# Side-chain swaps in a minibinder against a colicin E3-like ribonuclease domain

Target, a colicin E3-like ribonuclease domain-containing protein from Bacillota: MEKSERNWREVPFKDYPVVEFLALHRTNHRWKKEWIHTDKKKRRYYHKDPLHGEVEVYDKNGYHIGVLTPQGDHHPTKGKVEGRTINI

Starting binder, 91 residues: MEELRRFFERNLSRVASQVGLLIEESPGASLEEQFAPLQEPVRRIVLRAARELGVRDPEELREMARRLGPEAAYRAIARRALELAAEEEAQ

Backbone model:
Amino acid sequence: MEKSERNWREVPFKDYPVVEFLALHRTNHRWKKEWIHTDKKKRRYYHKDPLHGEVEVYDKNGYHIGVLTPQGDHHPTKGKVEGRTINI
Amino acid sequence: MEELRRFFERNLSRVASQVGLLIEESPGASLEEQFAPLQEPVRRIVLRAARELGVRDPEELREMARRLGPEAAYRAIARRALELAAEEEAQ
């Protein structure tokens, strides 16, 4: 199954459906080896979790606010992690 | 963008998820700022849906989520947005 059963750990983040849905573009910032992406108005920041093939989401100040599936849906079991941040 | 009604039908859970992220952000931002990641005209329609359901700021969304449960609140706004999109296409 191409879309719903892909091994998202192996898919580049630029090819995740959420990137198209939100029209995300790559920034010049990274979390470890993962490029950080943002929306046109720089309201939120996103990067791939390469271990699980998921999307970590941060607010405009770099504070973690949630986890999305590669499609951009709410993650069924994971959410905001207090104290997790990125530099942007 | 494809027809608005079809867009919301296809992406209902994704739109609801974007609404849900507002709960976790720091207070002080307006709904307009919080919905900025959504592209137009989707953003405009979601804002209108929220306002019709009595949600004018993120704190009112949190209150709605406490009363109904978070998922129900987010989905209610997304479903109303779908209804509004369908009404716009009919006009």

The site combined hydrophobic target residues, including F21, L22 and I65, with a basic stretch at K41, R43 and R44 and a loop bearing D73 and H74. Binder helix 1 ran from target F21 past that loop to I65, while helix 2 and the following loop met the basic stretch. Nothing was measured; all structures and outcomes came from computational prediction. A script chose the swaps.

## 1. E3R, E24Q, E33D and A36G

In binder helix 1, E3 had no steady target contact, while E24 lay against target I65 and K80 and hydrogen-bonded to K80 through its backbone. The backbone of E33, in helix 2, bonded to target R43, and loop residue A36 rested on target K41 and R43. The predicted interface was better than that of the start, and this candidate became the running best.

R3 still made no contact, Q24 and D33 kept their predecessors' interactions, and G36 only grazed target D39 and K41. Binder R14 gained packing and a salt bridge with target D73, and Q34 settled against target R43. These gains may have helped, but no single swap could be credited.

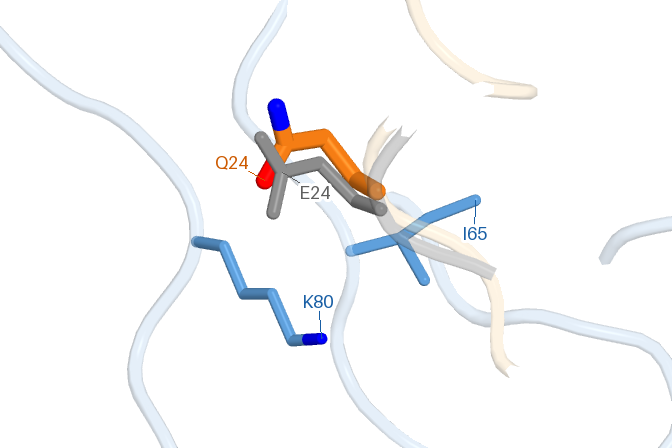
E24Q beside target I65 and K80, with the old side chain gray, the new one orange and target residues blue. Here and below, any dashes link polar atoms that lie close in one sampled model; the text follows the consensus of the predictions, so the two can differ.

## 2. L21E

Binder L21, in helix 1, packed against target R44 and I65. According to the structural model, L21E sharply decreased binding, and it was dropped. The binder could not be placed reliably. Despite the positive charge of target R44, a carboxylate probably cost too much to bury beside I65.

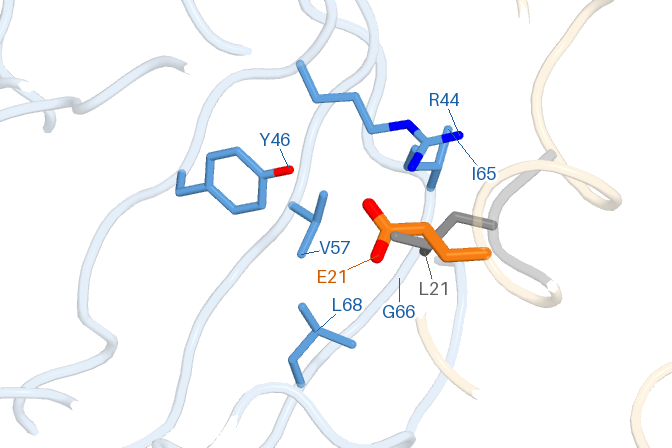
L21E overlaid on the earlier pose, near target R44, Y46, V57, I65 and L68.

## 3. Q18Y, E25P, Q34S and Y74W

Binder Q18, in helix 1, touched target L22 and hydrogen-bonded to R44. Loop residue E25 formed salt bridges with target R43 and R44 and touched D59 and I65. Q34, in helix 2, contacted both arginines, and Y74, in helix 5, leaned on target H74.

The swaps were predicted to make a much looser binder and were discarded. No dependable pose emerged. Lost salt bridges or crowding by larger rings were plausible causes that could not be separated.

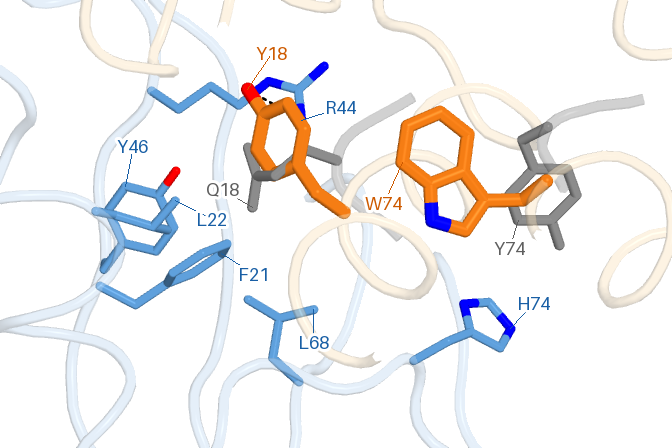
Q18Y and Y74W with target F21, L22, R44 and H74.

## 4. Q18R, Q24R, D33E and Y74F

Binder Q18 contacted target L22 and R44, Q24 met target I65 and K80, the D33 backbone bonded to target R43, and Y74 touched target H74. The prediction placed this candidate far below the running best, which stayed. Its binding mode was unresolved. New arginines near target R44 and K80 may have been repelled, although the other swaps could also have been responsible.

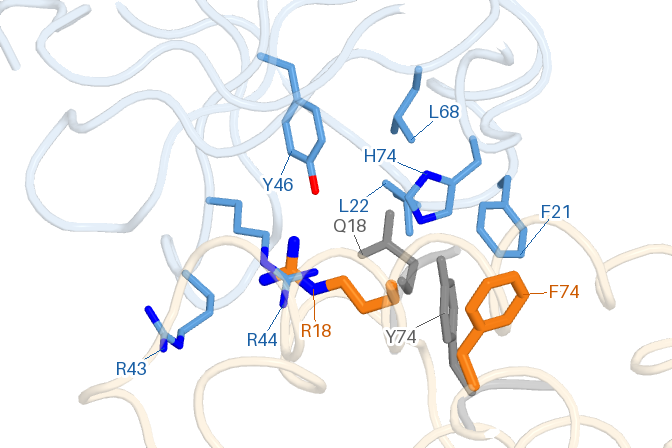
Q18R and Y74F overlaid on the earlier pose, near target L22, R43, R44 and H74.

## 5. S13R

Binder S13, in helix 1, hydrogen-bonded to target D73. In the model, S13R appeared to compromise binding and was not kept. R13 formed a salt bridge with target D73 but approached the like charge of target K3. Binder R14 lost its contacts with D73, while L38 gained one with target F21. The new arginine seemed to compete with its neighbor for the same carboxylate.

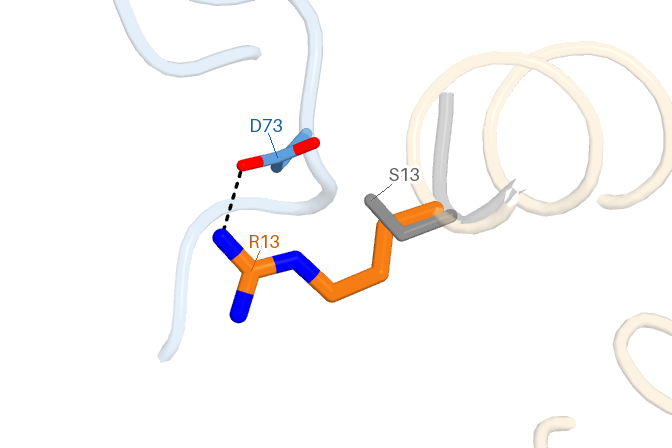
S13R beside target D73.

## 6. S17N

Binder S17, in helix 1, sat against target D73 and H74 and hydrogen-bonded to the H74 backbone. The computed outcome of S17N was a strongly destabilized complex, so serine stayed. No reliable pose remained to inspect. Asparagine was perhaps too large to make the same bond where the helix ran close to the target loop.

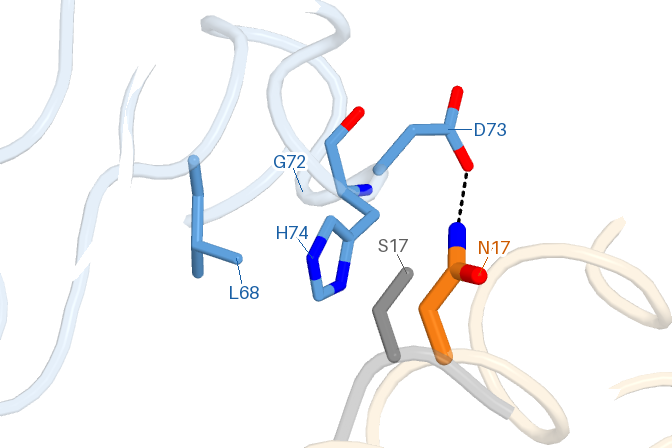
S17N with target L68, G72, D73 and H74.

## 7. L21G

This swap removed the binder side chain that lay on target R44 and I65. The predicted interface was far worse than that of the running best, and L21G was rejected. The model found no convincing placement. Glycine probably left a hydrophobic surface uncovered and may also have loosened helix 1.

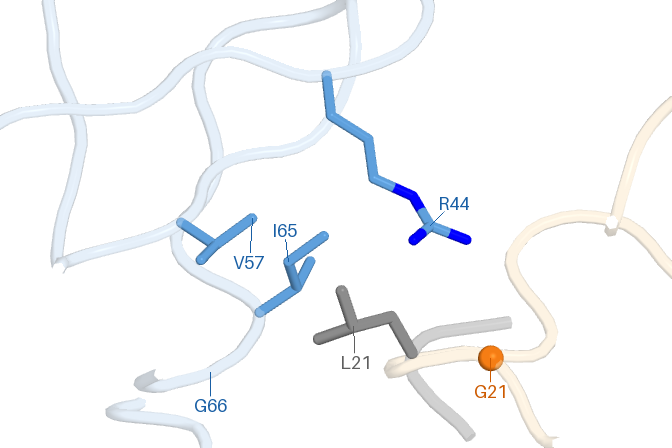
L21G with target R44, V57, I65 and G66.

## 8. L21S

A small polar side chain replaced the same leucine against target R44 and I65. According to the model, L21S greatly decreased binding, and leucine was retained. The pose was again uncertain. Since charged, polar and absent side chains all fared badly, lost hydrophobic packing was the simplest shared explanation.

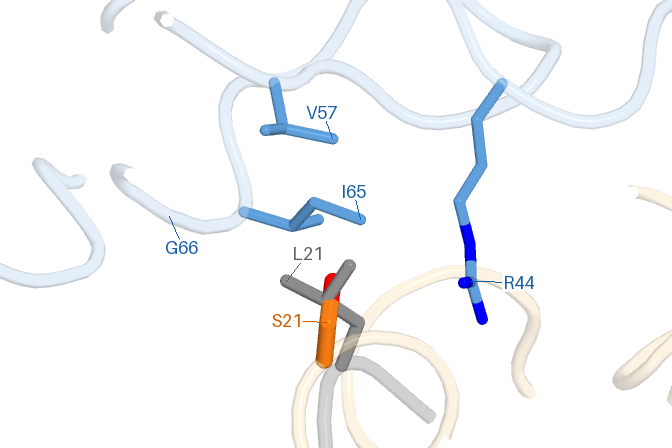
L21S overlaid on the earlier pose, near target R44, V57, I65 and G66.

## 9. Y74F

Binder Y74 rested against target H74, and this swap removed only its hydroxyl. Y74F was predicted to make a far looser binder and was set aside. No trustworthy pose resulted. The hydroxyl apparently mattered, though the contacts did not show why. This swap might by itself have accounted for candidate 4.

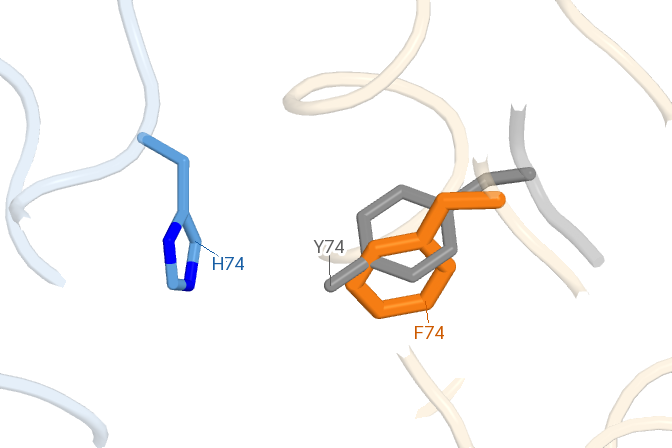
Y74F beside target H74.

## 10. E25H

Binder E25 paired with target R43 and R44 and touched D59 and I65. The computation ranked E25H below the running best, so glutamate stayed. H25 kept only the contact with target I65. Binder R14 lost its packing and salt bridge with target D73, and Q24 came off I65. A new salt bridge from binder D33 to target R43 apparently could not replace an acid that reached both arginines.

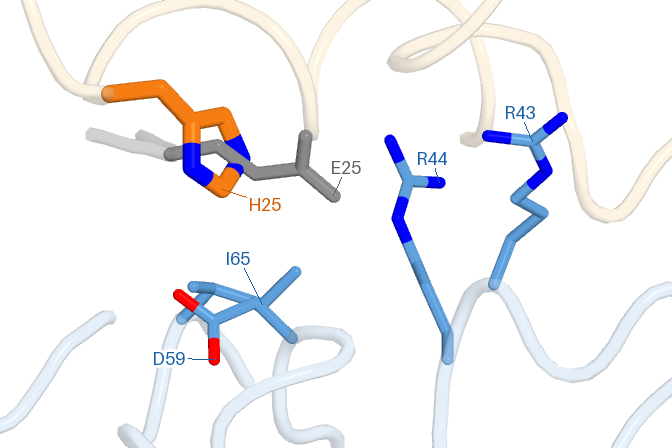
E25H with target R43, R44, D59 and I65.

## 11. I23L

Binder I23, in helix 1, made no lasting contact with the target. Per the prediction, I23L appeared to boost binding, and it joined the running best. L23 likewise stayed off the target, and binder R14 lost its packing on target D73. The contacts did not explain the gain; altered packing within the binder was one possibility.

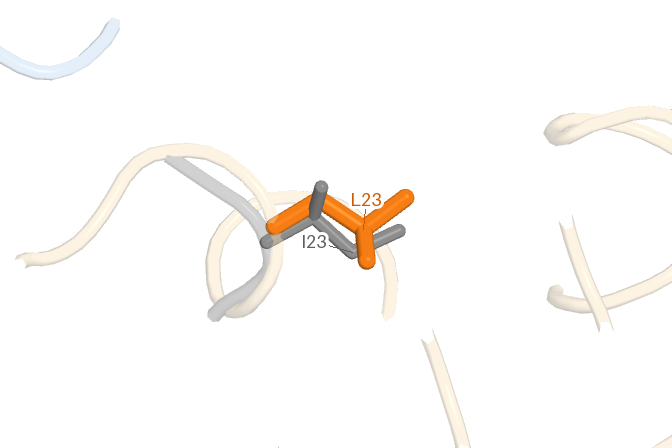
I23L, with no target residue close enough to draw.

## 12. V15S

Binder V15, in helix 1, was among the residues surrounding target F21. The modelled outcome of V15S was a much less stable complex, and the swap was dropped. The binder had no well-defined placement. A small hydroxyl side chain probably could not supply valine's nonpolar cover for the phenyl ring.

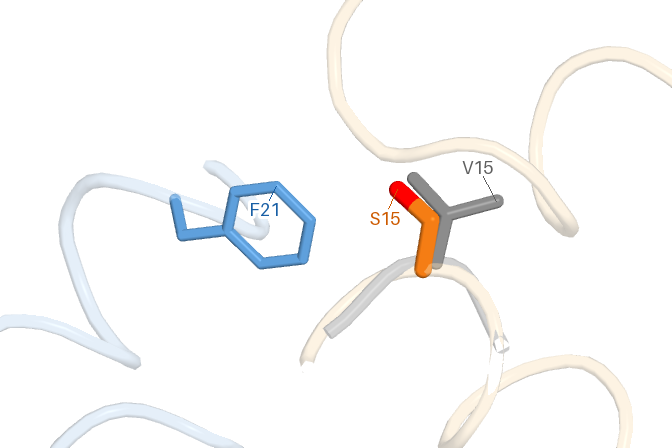
V15S beside target F21.

## 13. E25V, Q34L, G36A and Y74A

Binder E25 and Q34 both engaged target R43 and R44, G36 brushed target D39, K41 and R43, and Y74 met target H74. The predicted interface was far worse than that of the running best, and none of these swaps was kept.

V25 only skimmed target R44 and I65, and A74 lost target contact. L34 kept the backbone bond to target R44, while A36 regained packing on target K41 and R43. Binder D33 traded its backbone bond to target R43 for packing and a salt bridge. Candidates 9 and 10 made the losses of Y74 and E25 the likeliest causes.

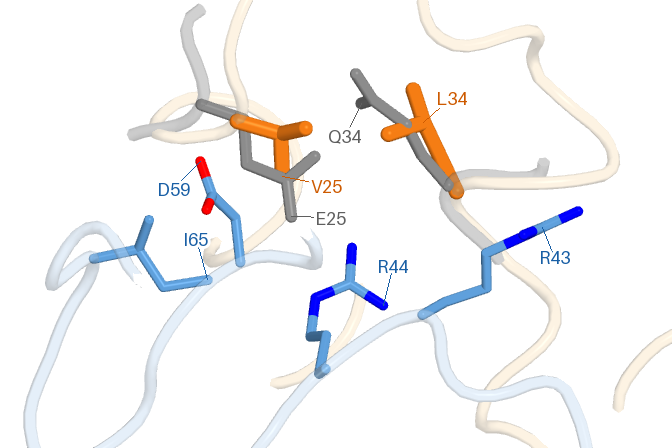
E25V and Q34L with target R43, R44, D59 and I65.

## 14. L22A

Binder L22, in helix 1, made only glancing contact with target R44. According to the structural model, L22A greatly increased binding, giving a new running best. A22 remained at the fringe of target R44. Binder S17 gained a hydrogen bond from its backbone to target H74, and E25 lost its packing on target I65. The smaller, helix-favoring residue may have let helix 1 seat better, though these modest changes hardly explained so large a gain.

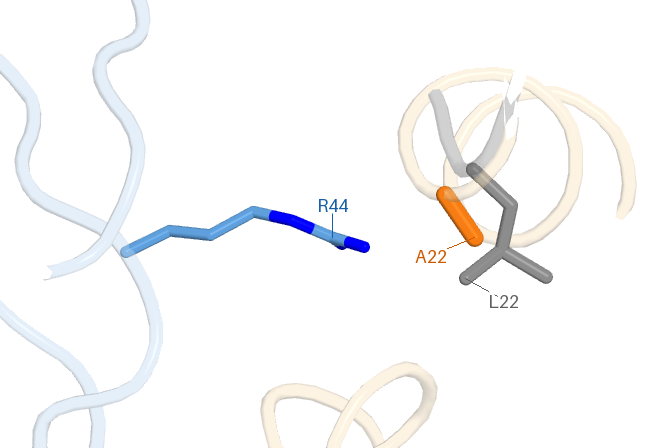
L22A beside target R44.

## 15. R43E

The binder's own R43, in helix 3, lay near the like charge of target K41. R43E was predicted to make a looser binder and was not adopted. E43 did form a salt bridge with target K41, and binder D33 gained one with target R43. However, binder E25 lost its bridge to target R43 while gaining packing on D59 and I65. Fixing one charge mismatch may have disturbed a more useful pairing.

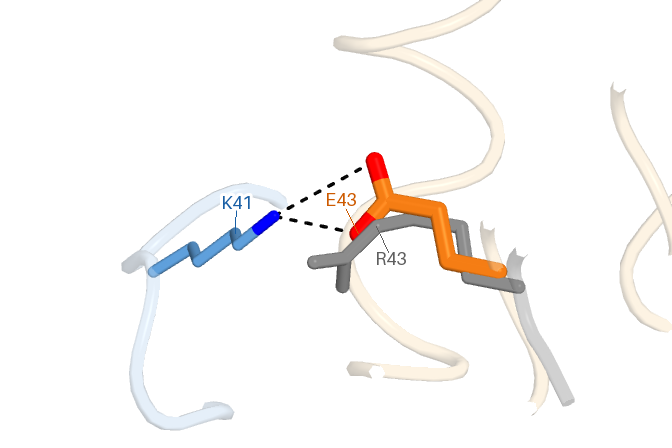
Binder R43E beside target K41.

## 16. A16H, Q18D, L21E and G36Y

In binder helix 1, A16 grazed target H74, Q18 contacted target L22 and R44, and L21 now nestled against target R44, I65, L68 and H74. Binder G36 lightly touched target D39 and K41. The prediction put this candidate far below the running best, and it was discarded. No credible pose was found. L21E had been damaging alone and was probably sufficient here, leaving the other effects unknown.

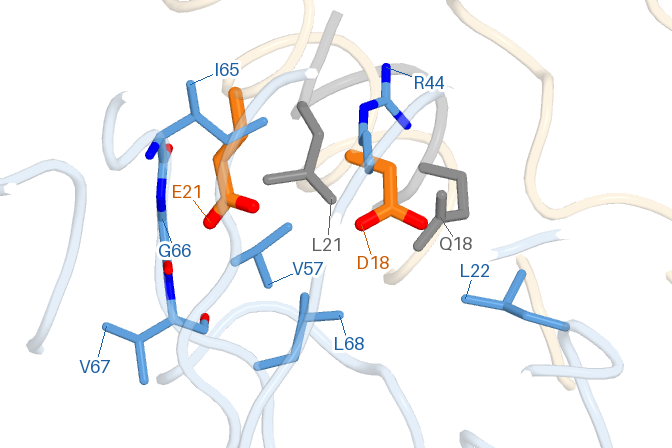
L21E and Q18D overlaid on the earlier pose, near target L22, R44, V57, I65 and L68.

## The resulting design and what the predictions favored

The overall best was candidate 14: MERLRRFFERNLSRVASQVGLALQESPGASLEDQFGPLQEPVRRIVLRAARELGVRDPEELREMARRLGPEAAYRAIARRALELAAEEEAQ

It carried E3R, L22A, I23L, E24Q, E33D and A36G. Its interface was modelled with confidence, and its predicted binding was far better than that of the start.

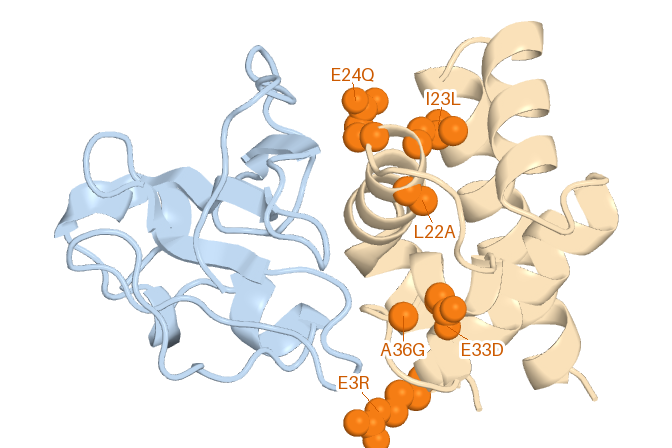
The whole final complex, with the target pale blue, the binder pale orange and side chains that differ from the start as orange spheres.

The predictions favored hydrophobic side chains at two helix 1 positions: L21 against target I65 and its neighbors, and V15 against target F21, which binder F7, N11, R14 and L38 also covered. At target D73 and H74, they favored small hydrogen-bonding serines at binder 13 and 17, with R14 supplying the salt bridge, and tyrosine at 74. Target R43 and R44 were best served by an acid at binder 25, alongside hydrogen bonds from Q18, D33 and Q34, none of which was changed alone.

The changes to avoid were polar replacements at binder 15 or 21, glycine at 21, larger residues at 13 or 17, and loss of the E25 charge or Y74 hydroxyl. New salt bridges did not pay when existing ones were lost. The single swaps that improved predicted binding, leucine at 23 and alanine at 22, lay beside the contact face and left its main side chains in place.